# Binding a minibinder to a Rhodococcus GntR family regulator

A phenylalanine in one β-strand of this GntR family transcriptional regulator from Rhodococcus offers a partner two things: a backbone to pair with and a ring to lean against. Largely nonpolar helical surfaces lie beside it.

Target sequence: MTPGEVTRILGERIAAGEYSIGEKLPTLEELQDAFFAGKSTAVARVAYAPLIDCGMVQVRQGRYGGHFVVSTQPIPKSPNEFAGISGGLARLVGALAQVTDRTFYGVEFQDTVSGERFGRSFHATVIGACEFSSTMLMALGEKQGYADKAASAAAFDLPAPDESDGKYTVRIYEQQLFSERS

Starting minibinder, 92 residues: MKYIVAIGLYTDKDGNTRIFGIAIKDKETGDFFIFDFNGKDEELKEVLLKVSVERIKKLLNIESSSLEDFIKRLEENEDVKLIKLPVREVED

The two are predicted to dock like this:
């Protein structure tokens, strides 16, 4: 299996409550044995990295350390990029009733020639944002290989494709629309 | 009722009803997405709208032939609470 596939499986299990908050996740060796037979533990570390980056998993140091569930949902890590949200968008957010204090993943596209940004959307999960980004790039006329690489690079901080290979790029970022949680 | 759908409407300067955004939430899983059709390029807005509407149609397992038909299908769907936001707040 690829690291990205394992990341998705673990993220879905954590979100579904198969692991409790504070529960220790498989060690790198255990994850390697389960999913990455014949590969180094470095591959297992790659699989955990997006879950750590989105705030669902925390690495604790020391003798009793390891990878621990700290949230069943992604947690905000970056500044609020919603400064200047129009009244229309704020009303859409409010209409959903139950998103007022959650972290979102924002998606925004850019024309590589003009520099124009467009097509802002917000998603509950980084995986959903990635899938939408790839789908949208293909709808804008990009080849699937480019679209998948561009979306994965934005979602998981992986090597981006050459910008000369496509007319459009995508950015995925963490966003919080409301005050901090106490 | 399993879904909340919100559609943001405005009236353009020719009097036509347009969409500035669409949102959906799955009440059972908490999953959601919100699409803001910002930008000045009308062709790109149409692509975003089309993709967003098709994703929602697939999620809800409905078919439609037009935006008006799509809204009607949402209104008829017993699993959907449809919220239409006011059309009179036009942005630059």

The phenylalanine is target F122, and the binder's third strand runs alongside it. Each mutant is compared with the parent sequence, meaning the best design so far. All structures and binding effects here are predictions, and none is an experimental finding.

## F32→G

Binder F32 rests among target L96, V99, F104 and H123 and pairs its backbone with A124. The swap to glycine is expected to reduce affinity. No reliable bound arrangement emerges, but glycine probably both vacates the packing site and loosens the strand.

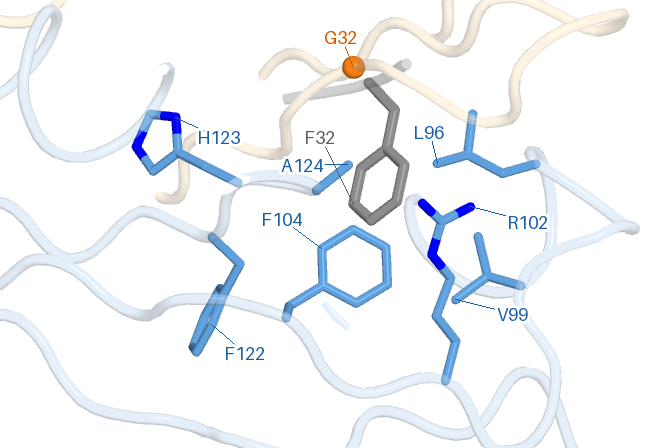
F32→G, with the old side chain gray, the new residue orange and target residues including L96, F104 and H123 blue. Dashes in these pictures mark polar contacts in a single prediction; some don't hold up in repeat predictions, and the text doesn't count them.

## K25→Y/V47→P/L48→N/R55→I

Binder K25 touches target L96 and Q98. In the binder's first helix, V47 meets target A139 and L140, L48 meets G119 and M136, and R55 meets F132. The calculation disfavors this mutant and cannot place it with confidence. Proline may disrupt the helix, though no single swap can be blamed.

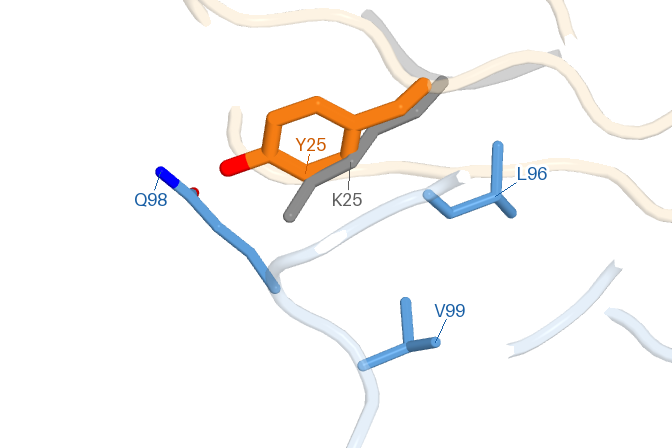
K25→Y, overlaid on the parent's pose near target L96, Q98 and V99.

## G21→Y

Tyrosine replaces a glycine in the binder's second strand that only grazes target L92. Computed binding goes down. The complex is uncertain, so a lack of room for the ring is only a plausible explanation.

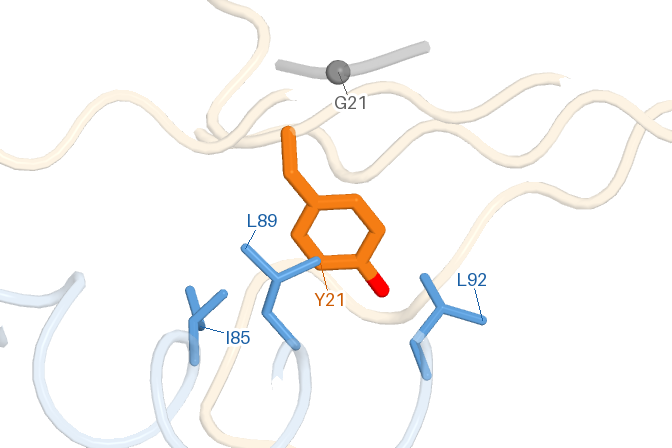
G21→Y beside target I85, L89 and L92.

## V51→D

Binder V51, in the first helix, lies against target M136. With aspartate here, the design is expected to be a much weaker binder. It has no dependable pose, and the likely cost is burying a charge against a nonpolar surface.

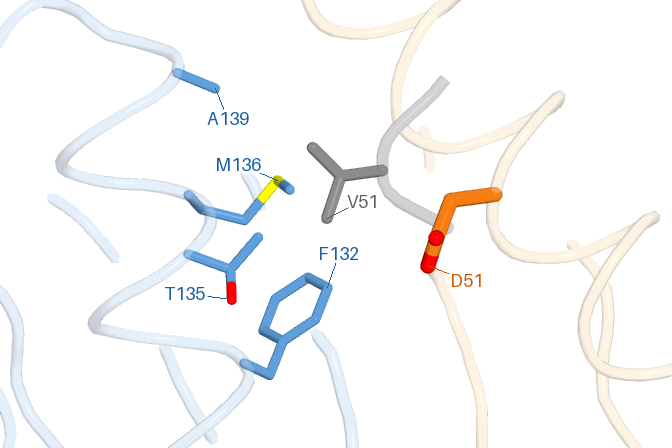
V51→D with target F132, T135, M136 and A139.

## K25→Y/V51→I/R55→I/I62→V

Binder K25 contacts target L96 and Q98, V51 contacts M136, and R55 contacts F132, while binder loop residue I62 has no lasting partner. Together the swaps are expected to hurt. The binding geometry is unresolved, and their effects cannot be separated.

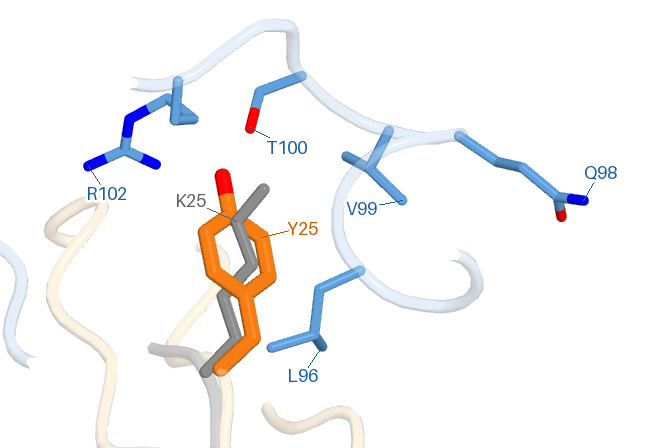
K25→Y near target L96, Q98, V99 and R102.

## G39→A

Binder G39, in the loop after the third strand, just brushes target E116. Adding a methyl group is expected to enhance affinity, and this mutant becomes the parent sequence. A39 now rests on target F118. Elsewhere, binder K40 gains a backbone hydrogen bond with target E116, and binder R55 bonds to the backbone of target G128. The methyl probably adds nonpolar contact while steadying the loop.

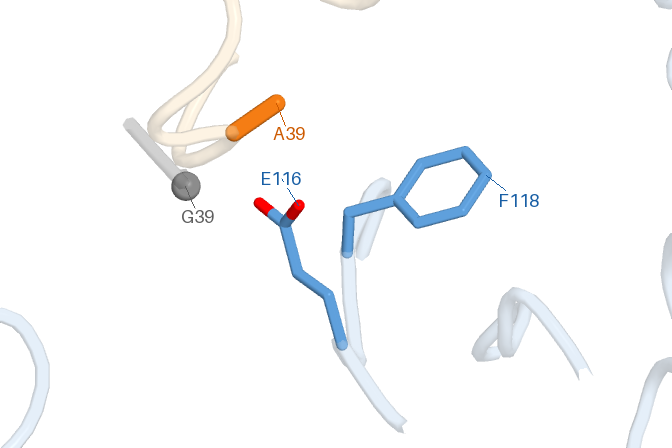
G39→A beside target E116 and F118.

## R55→I

Binder R55 lies on target F132 and hydrogen-bonds to the G128 backbone. Isoleucine is disfavored by the calculation. It keeps the F132 contact but cannot make the bond, suggesting that arginine's reach and polar tip contribute here.

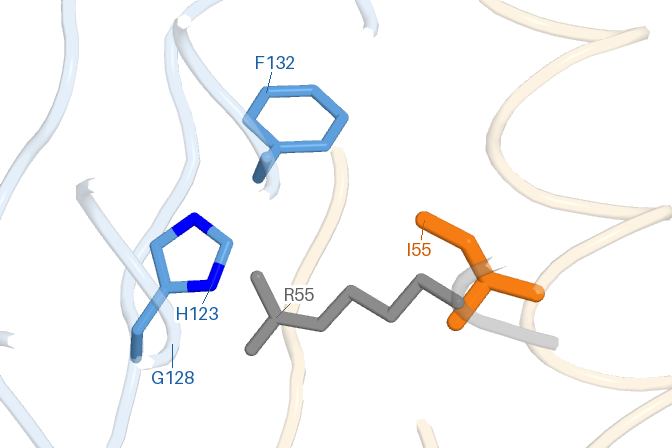
R55→I with target H123, G128 and F132.

## K25→F

In the parent sequence, binder K25 reaches from the second strand to target L96 and bonds to the A97 backbone. Phenylalanine leaves computed binding essentially unchanged, and lysine stays. The ring settles on target V99, perhaps trading one modest interaction for another.

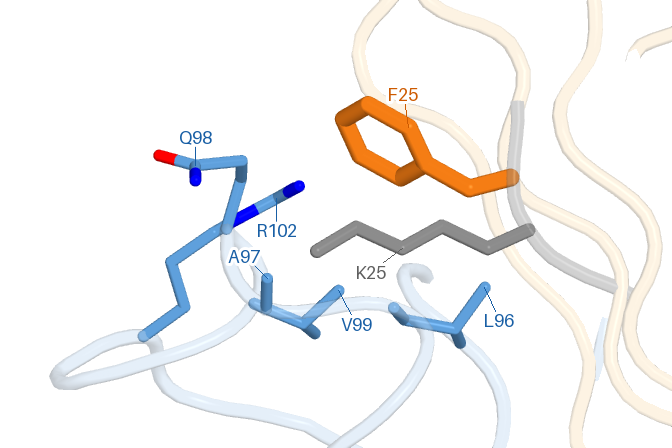
K25→F near target L96, A97 and V99.

## K25→Y/F32→Q/S52→Y/R55→L

Binder K25 touches target L96 and A97, and F32 meets V99, F104, H123 and A124. On the binder's helix, S52 skims target F132, while R55 engages F132 and G128. Computed binding falls sharply, with no trustworthy complex. Losing F32 and R55 fits the earlier single swaps at those positions, although each change's share is unknown.

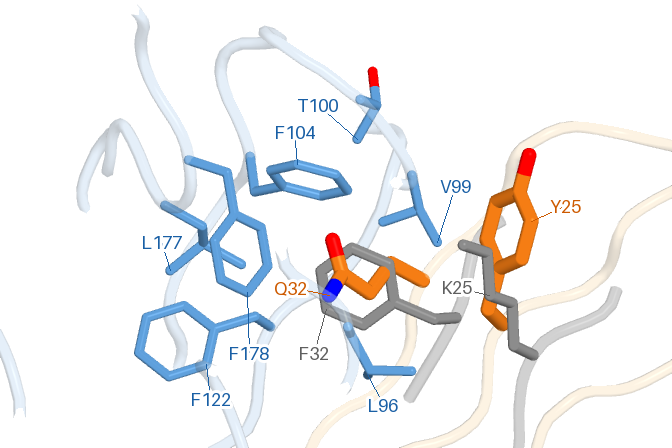
F32→Q and K25→Y among target L96, V99, F104 and F122.

## E91→Y

Binder E91 sits in the C-terminal tail without a persistent target contact. The calculation is roughly indifferent to tyrosine, and the swap is not kept. Y91 finds no steady partner either, which probably explains the result.

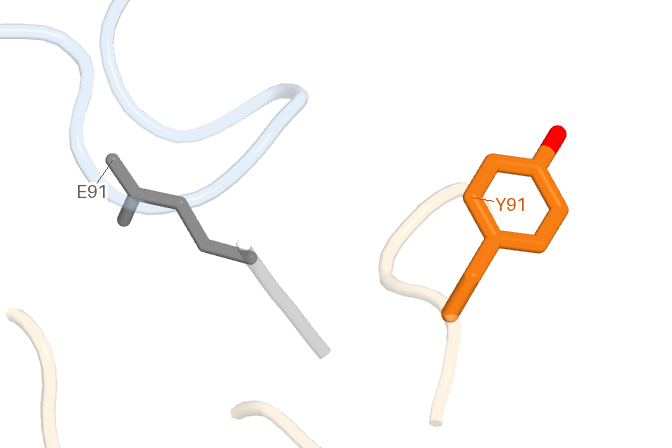
E91→Y, with the old binder overlaid on the new pose and no target residue near enough to draw.

## I34→M

Binder I34 pairs its backbone with target F122 and nestles against V93, L96 and F122. Methionine is expected to reduce affinity. It preserves the pairing and reaches target L89, but loses L96. The β-branched isoleucine may fit this surface and support the strand better than a flexible chain.

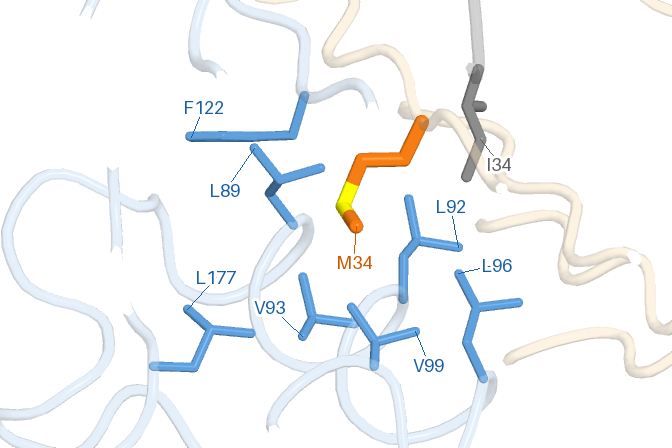
I34→M among target L89, V93, L96 and F122.

## A23→G

Binder A23, in the second strand, touches target L96. Removing its methyl is favored by the calculation, and the swap joins G39→A in the parent sequence. G23 makes only glancing contact with target L92 and L96. However, binder A6 now meets target L96, F32 meets F122, and N38 pairs its backbone with G119, while binder V47 loses target L140. The smaller residue may let the target helix settle closer to the binder's sheet.

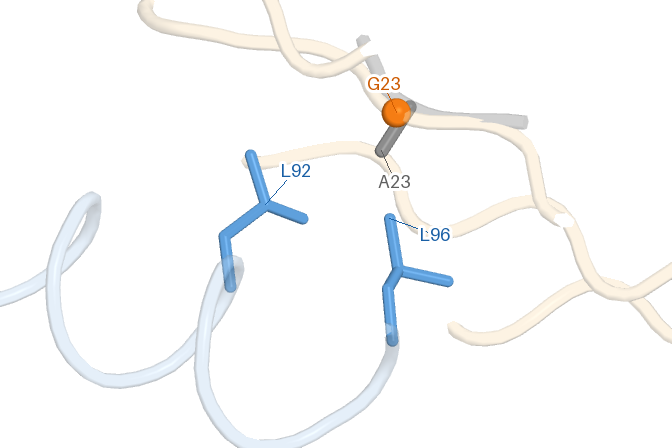
A23→G beside target L92 and L96.

## A6→R

Binder A6, in the first strand, now lies against target L96. Arginine is expected to hurt greatly. It touches target A95 and L96, but binder I4 loses L96, even as binder V47 and L48 gain target L140 and F118, respectively. A long, charged side chain probably suits this close nonpolar contact poorly.

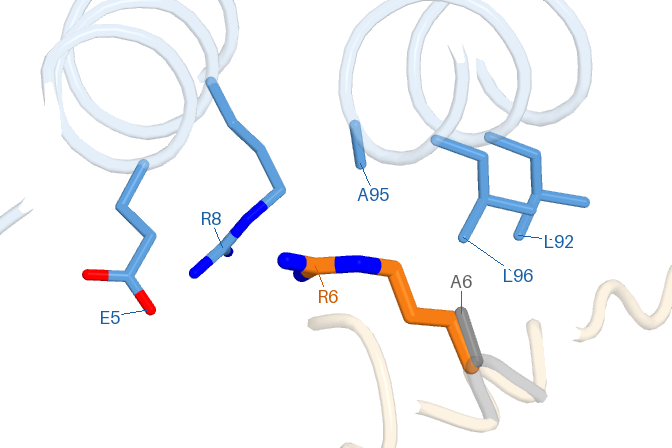
A6→R near target L92, A95 and L96, with the old binder overlaid on the new pose.

## D92→H

The binder's last residue, D92, has no stable contact with the target. With histidine, computed binding goes down. H92 is just as unengaged, so the contacts do not explain the loss.

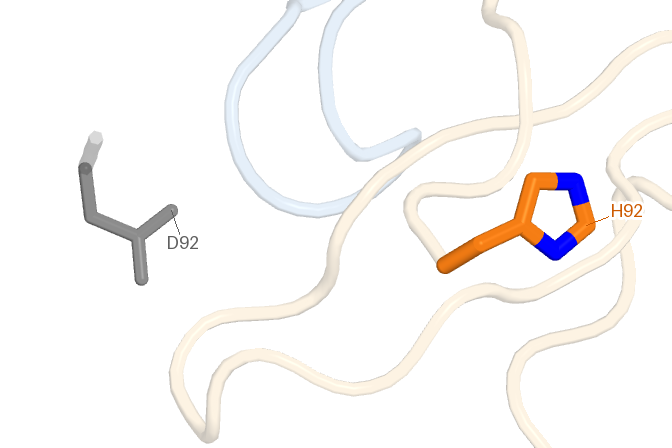
D92→H, with the old binder overlaid on the new pose and no target residue within drawing range.

## F35→Q/V47→I/K84→T/P86→R

Binder F35, in the third strand, lies against target S121, H123 and F132, while V47 meets M136 and A139. In the binder's fourth strand, K84 has no steady partner and P86 grazes target R91. This mutant is expected to be a much stronger binder and becomes the parent sequence.

Q35 retains target S121 and F132 and hydrogen-bonds to the backbone of G119 and R120. I47 touches target A139 and L140, and binder F33 gains target F132. T84 and R86 engage no more than their predecessors. The new hydrogen bonds and helix packing are plausible causes, but none of these swaps is tested alone.

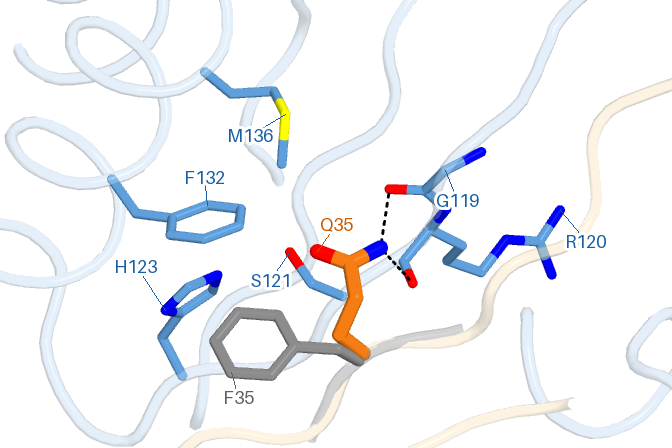
F35→Q with target G119, R120, S121 and F132.

## The resulting design

The best design carries A23→G/F35→Q/G39→A/V47→I/K84→T/P86→R. It is predicted to bind far better than the start, with a confidently modelled interface.

Final sequence: MKYIVAIGLYTDKDGNTRIFGIGIKDKETGDFFIQDFNAKDEELKEILLKVSVERIKKLLNIESSSLEDFIKRLEENEDVKLITLRVREVED

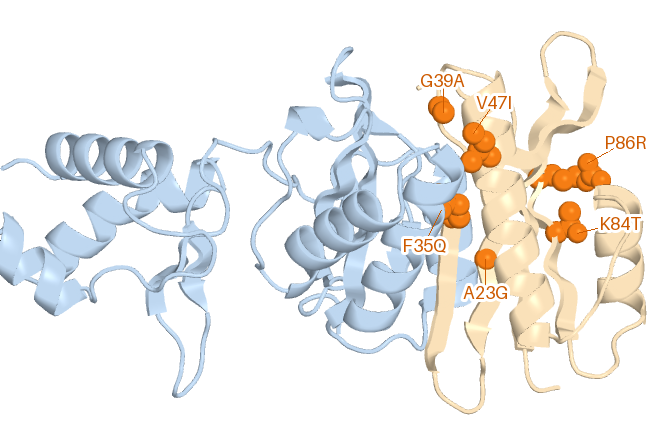
The final complex, with the target pale blue, the binder pale orange and side chains that differ from the start as orange spheres.

## What this target wants

The predictions favor a binder strand whose positions 32, 34 and 36 pair with the backbone of target A124, F122 and R120, extended by binder N38 to target G119. Along this strand they prefer an aromatic ring at 32 and isoleucine at 34. Glutamine at 35 supplies further hydrogen bonds, though it is favored only as part of a group.

Facing target F132, M136, A139 and L140, the favored binder helix presents nonpolar side chains at 47, 48 and 51, with arginine at 55. Small binder residues do best elsewhere: alanine at 39 against target F118, and alanine at 6 and glycine at 23 opposite target L96.

The calculations argue against aspartate at binder position 51, arginine at 6, a bulky ring at 21, methionine at 34, and giving up F32 or R55. Neither swap in the binder's tail offers a predicted gain.